# Tuning an antibody against a maltose acetyltransferase domain-containing protein

The target is a maltose acetyltransferase domain-containing protein from Eubacteriales: MNTLDIMKHPAAYVSGYENTPTEEQNRAKQLCWEYNRTAPNEQEKRRSILQTLLGTCSPMTGIEPDFHCDYGFNIHTHGLAVINYNCVILDTSPVNIDVSR

The starting antibody Fv, numbered sequentially along each chain, is: VH: EVQLQESGPSLVKPSQTLSLTCSVTGDSIKYGRWSWIRKFPGNKLEYMGYIEFTGYTYYHPSLKSRISITRDTSKNQHYLQLSSVTTEDTATYYCANLKRFYWGEGTLVTVSA VL: DIVLTQSPATLSVTPGDSVSLSCRASQSVFDDLHWYQQKSHESPRLLIKYATTLHSGIPSRFSGSGSGTDFTLSINSVETEDFGMYFCQQTYSLLFTFGGGTKLEIK

Here is the predicted structure of the unmutated complex.
Amino acid sequence: MNTLDIMKHPAAYVSGYENTPTEEQNRAKQLCWEYNRTAPNEQEKRRSILQTLLGTCSPMTGIEPDFHCDYGFNIHTHGLAVINYNCVILDTSPVNIDVSR
Amino acid sequence: EVQLQESGPSLVKPSQTLSLTCSVTGDSIKYGRWSWIRKFPGNKLEYMGYIEFTGYTYYHPSLKSRISITRDTSKNQHYLQLSSVTTEDTATYYCANLKRFYWGEGTLVTVSA
Amino acid sequence: DIVLTQSPATLSVTPGDSVSLSCRASQSVFDDLHWYQQKSHESPRLLIKYATTLHSGIPSRFSGSGSGTDFTLSINSVETEDFGMYFCQQTYSLLFTFGGGTKLEIK
Repeated sequence: MNTLDIMKHPAAYVSGYENTPTEEQNRAKQLCWEYNRTAPNEQEKRRSILQTLLGTCSPMTGIEPDFHCDYGFNIHTHGLAVINYNCVILDTSPVNIDVSR
Repeated sequence: EVQLQESGPSLVKPSQTLSLTCSVTGDSIKYGRWSWIRKFPGNKLEYMGYIEFTGYTYYHPSLKSRISITRDTSKNQHYLQLSSVTTEDTATYYCANLKRFYWGEGTLVTVSA
Repeated sequence: DIVLTQSPATLSVTPGDSVSLSCRASQSVFDDLHWYQQKSHESPRLLIKYATTLHSGIPSRFSGSGSGTDFTLSINSVETEDFGMYFCQQTYSLLFTFGGGTKLEIK
């Protein structure tokens, strides 16, 4: 069972908590921590971190720090996507952001 | 300019471990998804898996019991190990970062007695 | 797994013909679908990224269209250097997958 399959199941609080994808959550925390400590002139580093973090990161994606999410790989940006300061996305299921449509 | 180059033995005996190195120049492997793909005879491509900054790895389910992808950031290299190979593992192996559309040159690995 | 089905498996044409290659996804990949050309003994060469965006340095006779589950690579006036294998690839899911390919060959 892959990580996406785990996240498609509703949480069964009695048995589900120990099955939460903790490694994937810690991955997102580490990447967001790195992102939020980048300087405004470090645009290539910011781009590299977002491409790693997000499931889909369109070429026209911009995110202003600070940014937080549960997993990252469930976040998909398409076309021109702008996410403003201090956004939190709880991506326990897929989130598709498309401002061009 | 970013370049990826595979290196390692071109011939491996059945039951042994296939080990390959990807050397990356022009970019740091600290960030990104650094991955391995293989192309079988008959032109079928298979995405094998990847490693990221945090050490997070993801592997194709059919390979999970015998694949390991690791990295050495100080050498700017990442590595593939595939254990218990059979002749069905004969393929051209590529290292890649497909979210950034980087491909290595590819190296043919033949598994035969 | 997201299955990408390419058709036709083989396309035989004369240089100067215009052609279209199909890729269908088993579920929506939005625009997270890319097209590659691969010639014998070479690594894949990116042609179209994100369904419709022509990669830098690729001739304008190549174009991509579609979104969701149905995608098309078009080659206007095929040139002799265009013969080879063409693959679609999705980067939407954790497990990236490739189509089975279309062979473009001289008639």

All structures and binding changes here are computational predictions, not laboratory observations.

## 1. Heavy-chain K30Q, light-chain Y92H

Heavy-chain Lys30 grazes target Glu34, while light-chain Tyr92 rests on target His76 and hydrogen-bonds to Asn96. When these swaps are introduced, the predicted complex is weaker, so the starting design remains the reference. His92 keeps the packing but loses the Asn96 bond, a plausible cost, and Gln30 makes no lasting contact.

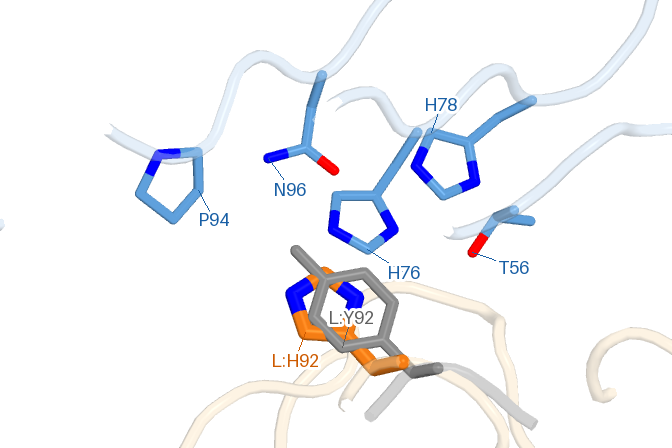
Light-chain Y92H, old side chain gray and new orange, with target His76 and Asn96 in blue. These views use one predicted model apiece and draw its polar contacts as dashes; only those that persist from model to model count as bonds in the text.

## 2. Heavy-chain K99R, light-chain Y50L

Heavy-chain Lys99 hydrogen-bonds to the target backbone at Gln51, Leu54 and Gly55. Light-chain Tyr50 does so at Cys57 and leans on target Pro59. As for these swaps, the antibody is expected to end up binding worse. Arg99 preserves lysine's bonds, so suspicion falls on Leu50, which still meets Pro59 but has no hydroxyl for Cys57.

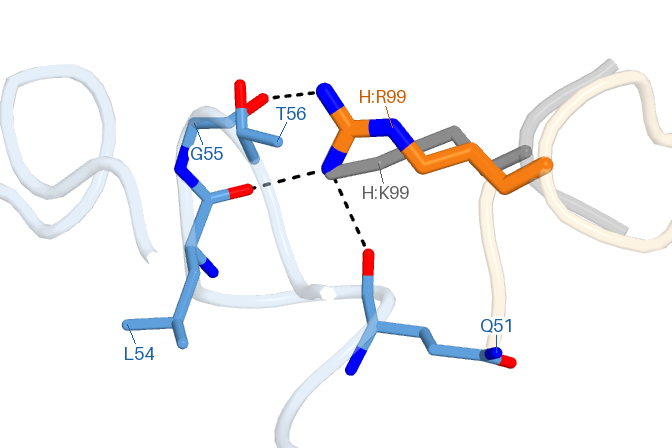
Heavy-chain K99R with target Gln51, Leu54 and Gly55.

## 3. Heavy-chain W34E, Y56F and R100Q

In the heavy chain, Trp34 has no stable target contact, Tyr56 lies against target Glu23, Glu24 and Arg27 while hydrogen-bonding to Glu24, and Arg100 brushes target Ser48 and Gln51. Once this mutant is considered, binding is expected to increase, making it the reference.

Gln100 hydrogen-bonds to Ser48 and Gln51, Phe56 keeps the packing without the Glu24 bond, and heavy-chain Glu34 finds no steady partner. Glutamine's shorter amide may fit this polar patch better than arginine, though no swap is tested alone.

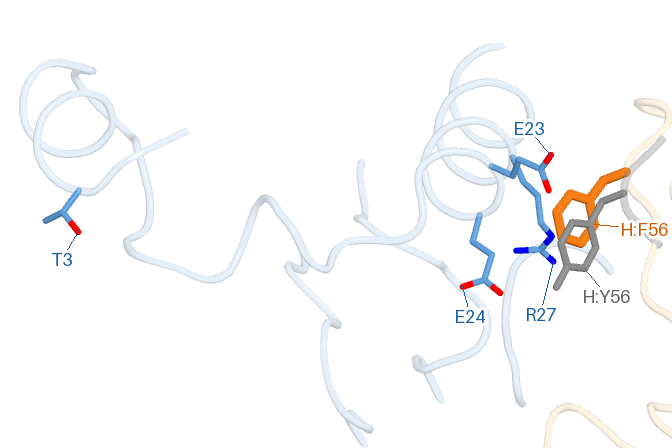
Heavy-chain Y56F with target Glu23, Glu24 and Arg27.

## 4. Heavy-chain Y58N, light-chain T53I

Neither heavy-chain Tyr58 nor light-chain Thr53 touches the target consistently. When these swaps are applied, modelled binding strengthens, and both join the reference. Ile53 settles on target Pro59, a natural partner for a nonpolar side chain. Asn58 only skims target Gly16 and Asn19, but heavy-chain Phe56 and the Thr57 backbone now engage Asn19. Either patch could explain the gain.

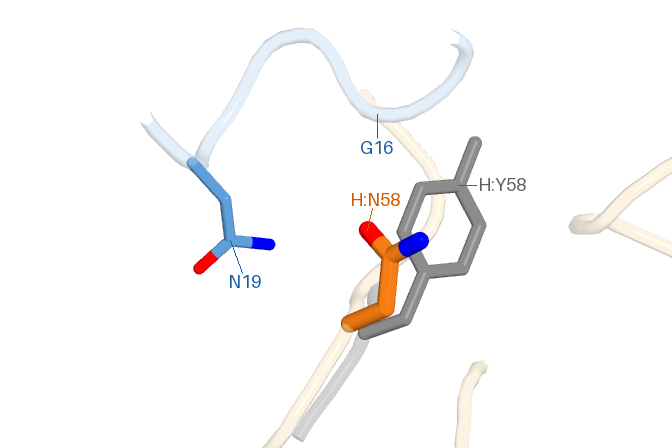
Heavy-chain Y58N with target Gly16 and Asn19.

## 5. Heavy-chain R33P, light-chain F30L and Y50F

Heavy-chain Arg33 sits near the similarly charged target Arg27. Light-chain Phe30 covers target His78 and Asn96, and light-chain Tyr50 holds target Cys57 and Pro59. With these swaps: likely a far poorer binder than the reference.

Pro33 meets target Thr52, Leu30 moves to target His76, and Phe50 packs without bonding to Cys57. Hydrogen bonds to target Asn19 and Asn96 also vanish. These losses apparently outweigh any relief from charge repulsion.

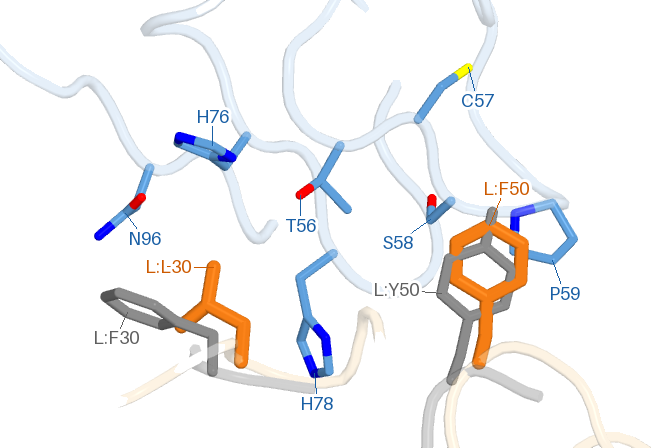
Light-chain Y50F and F30L with target Cys57, Pro59, His76 and His78.

## 6. Heavy-chain Y31E, light-chain L94K

Heavy-chain Tyr31 contacts target Glu34, Lys45 and Ile49, hydrogen-bonding to Lys45 and, through its backbone, Thr52. Light-chain Leu94 rests on target Phe73. Predicted engagement of the target intensifies, and this mutant becomes the reference.

Glu31 forms a salt bridge with target Lys45, and Lys94 forms one with target Glu24 while retaining Phe73. Matching charges probably helps, though the two contributions cannot be separated.

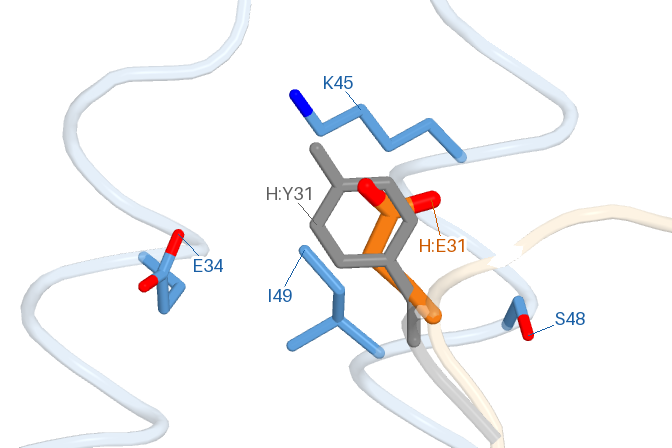
Heavy-chain Y31E with target Glu34, Lys45, Ser48 and Ile49.

## 7. Heavy-chain F56T, light-chain D32Q

Heavy-chain Phe56 spans target Asn19, Glu24 and Arg27, and light-chain Asp32 hydrogen-bonds to target Thr56. When these swaps are introduced, the computed complex is much weaker. The small threonine reaches only Arg27, Gln32 touches its partner without bonding, and the antibody shifts position. Lost packing and lost hydrogen bonding probably both matter.

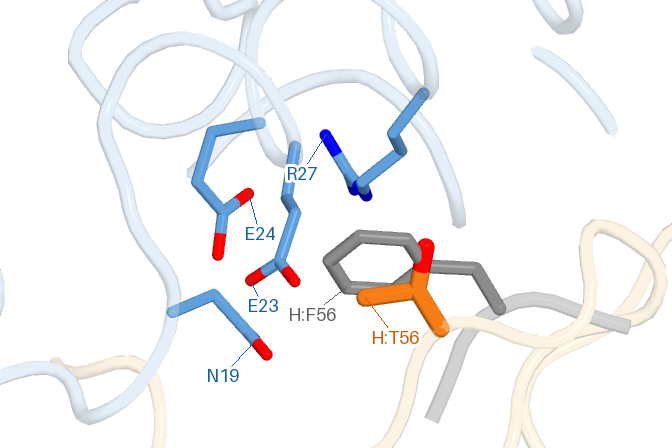
Heavy-chain F56T with target Asn19, Glu24 and Arg27.

## 8. Heavy-chain Q100T, light-chain Y92F

Heavy-chain Gln100 hydrogen-bonds to target Ser48 and Gln51, as light-chain Tyr92 does to target Asn96. As for this pair, the antibody is predicted to bind worse. Thr100 scarcely reaches Gln51, and Phe92 keeps only its packing against target His76. Each swap removes hydrogen bonding, so either could be responsible.

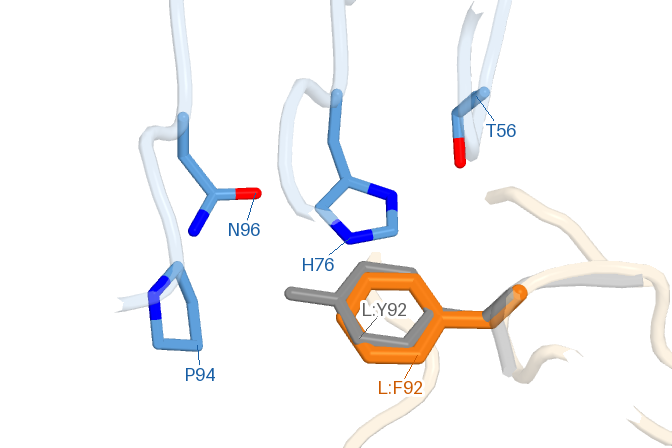
Light-chain Y92F with target His76 and Asn96.

## 9. Heavy-chain N58S, light-chain D32F

Heavy-chain Asn58 grazes target Glu18, Asn19 and Glu24, while light-chain Asp32 bonds to target Thr56. Once both are replaced, binding is expected to fall sharply relative to the reference.

Ser58 gains a hydrogen bond to Asn19, and Phe32 lies against target Thr56 and His78. That seems poor compensation for losing the bonds to target Thr56 and Cys57 and the salt bridge to target Lys45.

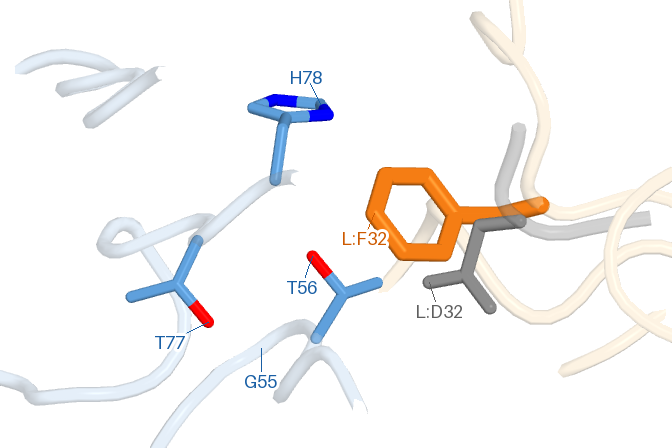
Light-chain D32F with target Thr56 and His78.

## 10. Heavy-chain F56P, light-chain F96W

Heavy-chain Phe56 covers target Asn19, Glu24 and Arg27, whereas light-chain Phe96 has no regular target partner. When these swaps are applied, modelled binding weakens greatly. Pro56 retains only Arg27, Trp96 adds no lasting contact, and the salt bridge to target Lys45 breaks. Removing the aromatic ring again looks costly, and proline may also distort the loop.

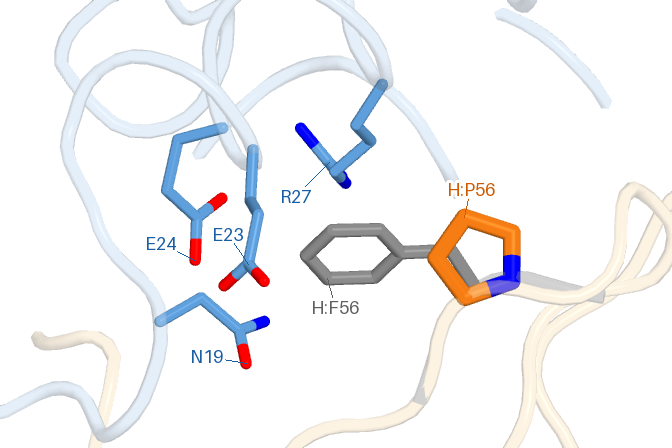
Heavy-chain F56P with target Asn19, Glu24 and Arg27.

## 11. Heavy-chain N58G, light-chain K94R

Heavy-chain Asn58 lightly touches target Glu18, Asn19 and Glu24. Light-chain Lys94 pairs with Glu24 and rests on target Phe73. With these swaps: likely a poorer binder than the reference.

Arg94 keeps both partners and adds target Tyr17, but approaches the positive target Arg27. Gly58 merely brushes Tyr17 and Asn19. Charge repulsion or a floppier loop could account for the decline.

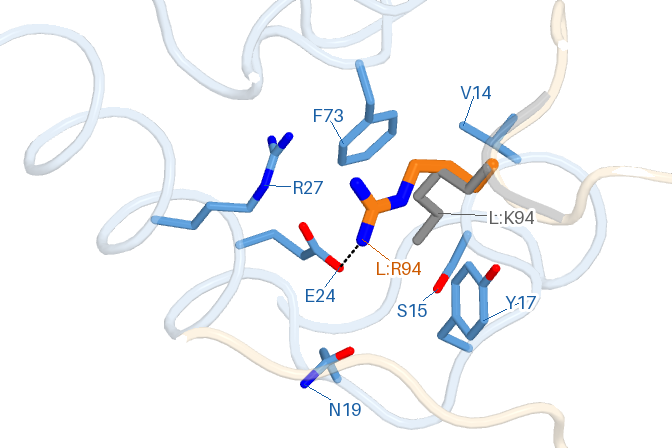
Light-chain K94R with target Tyr17, Glu24, Arg27 and Phe73.

## 12. Heavy-chain Y59S, light-chain Y92D and F96L

Heavy-chain Tyr59 skims target Tyr17 and Glu18. Light-chain Tyr92 holds target His76 and Asn96, while light-chain Phe96 lacks steady contact. Predicted engagement by this mutant wanes. Ser59 and Leu96 offer little contact, and Asp92 bonds to His76 through its backbone, probably a poor exchange for tyrosine's packing and Asn96 bond.

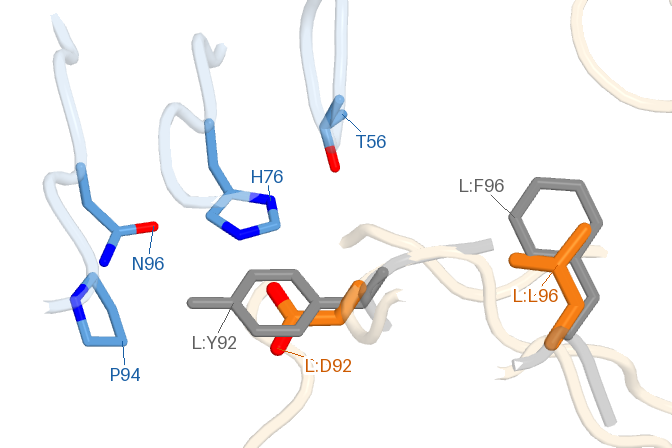
Light-chain Y92D and F96L with target His76 and Asn96.

## 13. Light-chain D31E and Y92D

Light-chain Asp31 hydrogen-bonds to target His78, and light-chain Tyr92 links target His76 and Asn96. When these swaps are introduced, the predicted complex is weaker. Glu31 keeps the His78 bond and adds packing, while Asp92 bonds to His76 but gives up Asn96. The missing tyrosine is again the likelier cause.

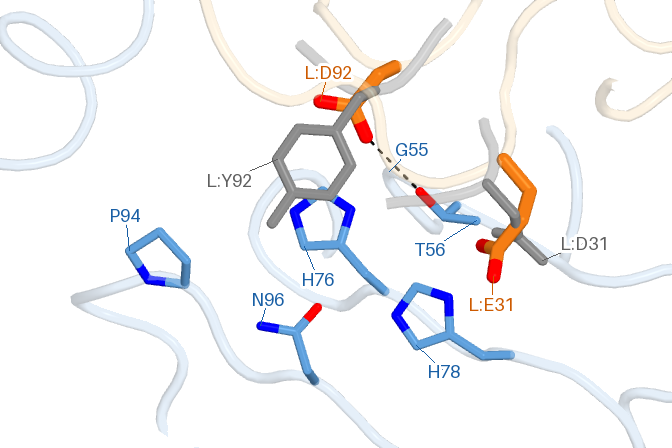
Light-chain Y92D and D31E with target His76, His78 and Asn96.

## 14. Heavy-chain T54P, light-chain F30L and D31E

Heavy-chain Thr54 sits against target Gln30 and Leu31. Light-chain Phe30 covers target His78 and Asn96, and neighboring Asp31 bonds to His78. As for this trio, the antibody is expected to bind far worse.

Pro54 meets target Arg27 instead, Leu30 trades Asn96 for target His76, and light-chain Glu31 hardly reaches His78. Heavy-chain Ile29 and Glu31 also lose packing, suggesting damage across both chains.

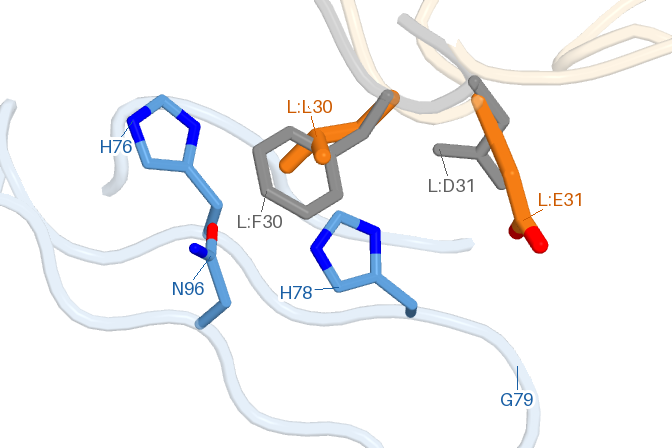
Light-chain F30L and D31E with target His76, His78 and Asn96.

## 15. Heavy-chain F53T and Y59L

Heavy-chain Phe53 nestles against target Leu31, Glu34 and Ile49, while heavy-chain Tyr59 grazes target Tyr17 and Glu18. Once this mutant is considered, binding is expected to drop steeply. Thr53 makes no stable contact, Leu59 just brushes target Gly16, and the salt bridge to target Lys45 disappears. Threonine is probably too small and polar for this largely hydrophobic patch.

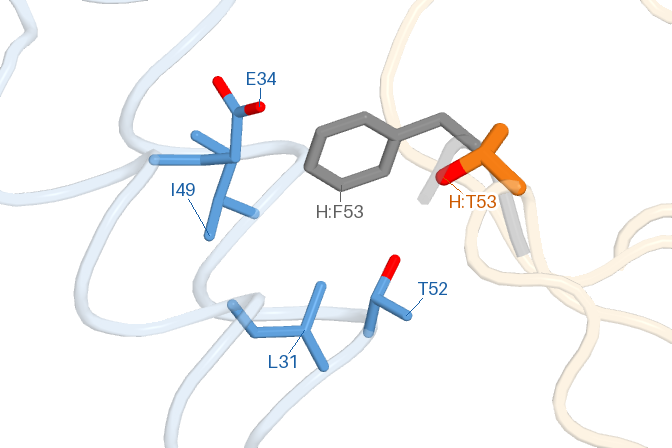
Heavy-chain F53T with target Leu31, Glu34 and Ile49.

## 16. Heavy-chain G32L and Q100H

Heavy-chain Gly32 skims target Ser48 and Thr52, and heavy-chain Gln100 hydrogen-bonds to target Ser48 and Gln51. When these swaps are applied, modelled binding weakens. His100 keeps those bonds and Leu32 remains marginal, although heavy-chain Ile29 loses Ser48. The contacts do not clearly explain this result.

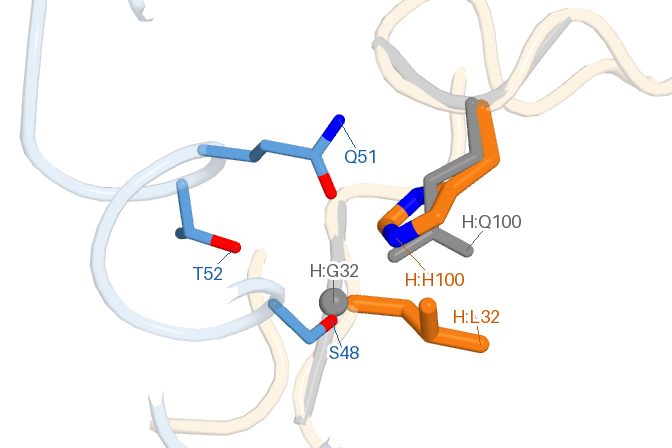
Heavy-chain Q100H and G32L with target Ser48, Gln51 and Thr52.

## What this target wants

Mutant 6 is the best design, predicted to bind far better than the start. It carries heavy-chain Y31E, W34E, Y56F, Y58N and R100Q, plus light-chain T53I and L94K.

Its sequence is: VH: EVQLQESGPSLVKPSQTLSLTCSVTGDSIKEGRESWIRKFPGNKLEYMGYIEFTGFTNYHPSLKSRISITRDTSKNQHYLQLSSVTTEDTATYYCANLKQFYWGEGTLVTVSA VL: DIVLTQSPATLSVTPGDSVSLSCRASQSVFDDLHWYQQKSHESPRLLIKYATILHSGIPSRFSGSGSGTDFTLSINSVETEDFGMYFCQQTYSKLFTFGGGTKLEIK

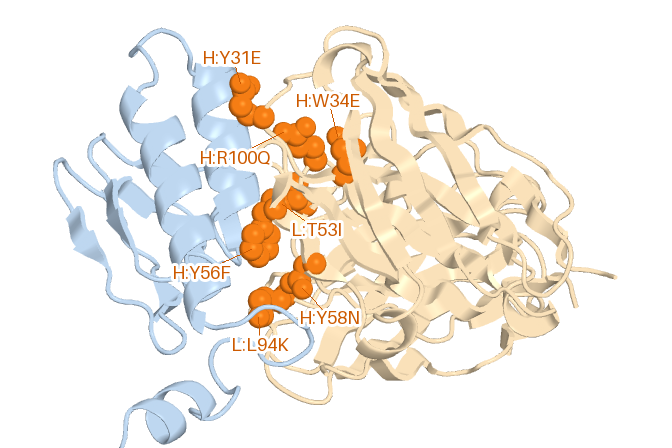
The final complex, target pale blue and antibody pale orange, with changed side chains as orange spheres.

Along the target's helices, the predictions favor complementary charges: heavy-chain Glu31 facing target Lys45, heavy-chain Glu52 facing target Arg27, and light-chain Lys94 facing target Glu24. They also favor aromatic rings at heavy-chain 53 and 56, a heavy-chain Gln100 amide for target Ser48 and Gln51, and heavy-chain Lys99 bonding to the nearby target backbone.

In the light chain, they favor Phe30 for packing, short acidic Asp31 and Asp32 for target His78 and Thr56, and tyrosines at 50 and 92 for target Cys57 and Asn96.

They argue against shrinking those rings, removing the light-chain tyrosine hydroxyls, or putting proline at heavy-chain 33, 54 or 56. Because every mutant combines swaps, each single-position preference remains an inference.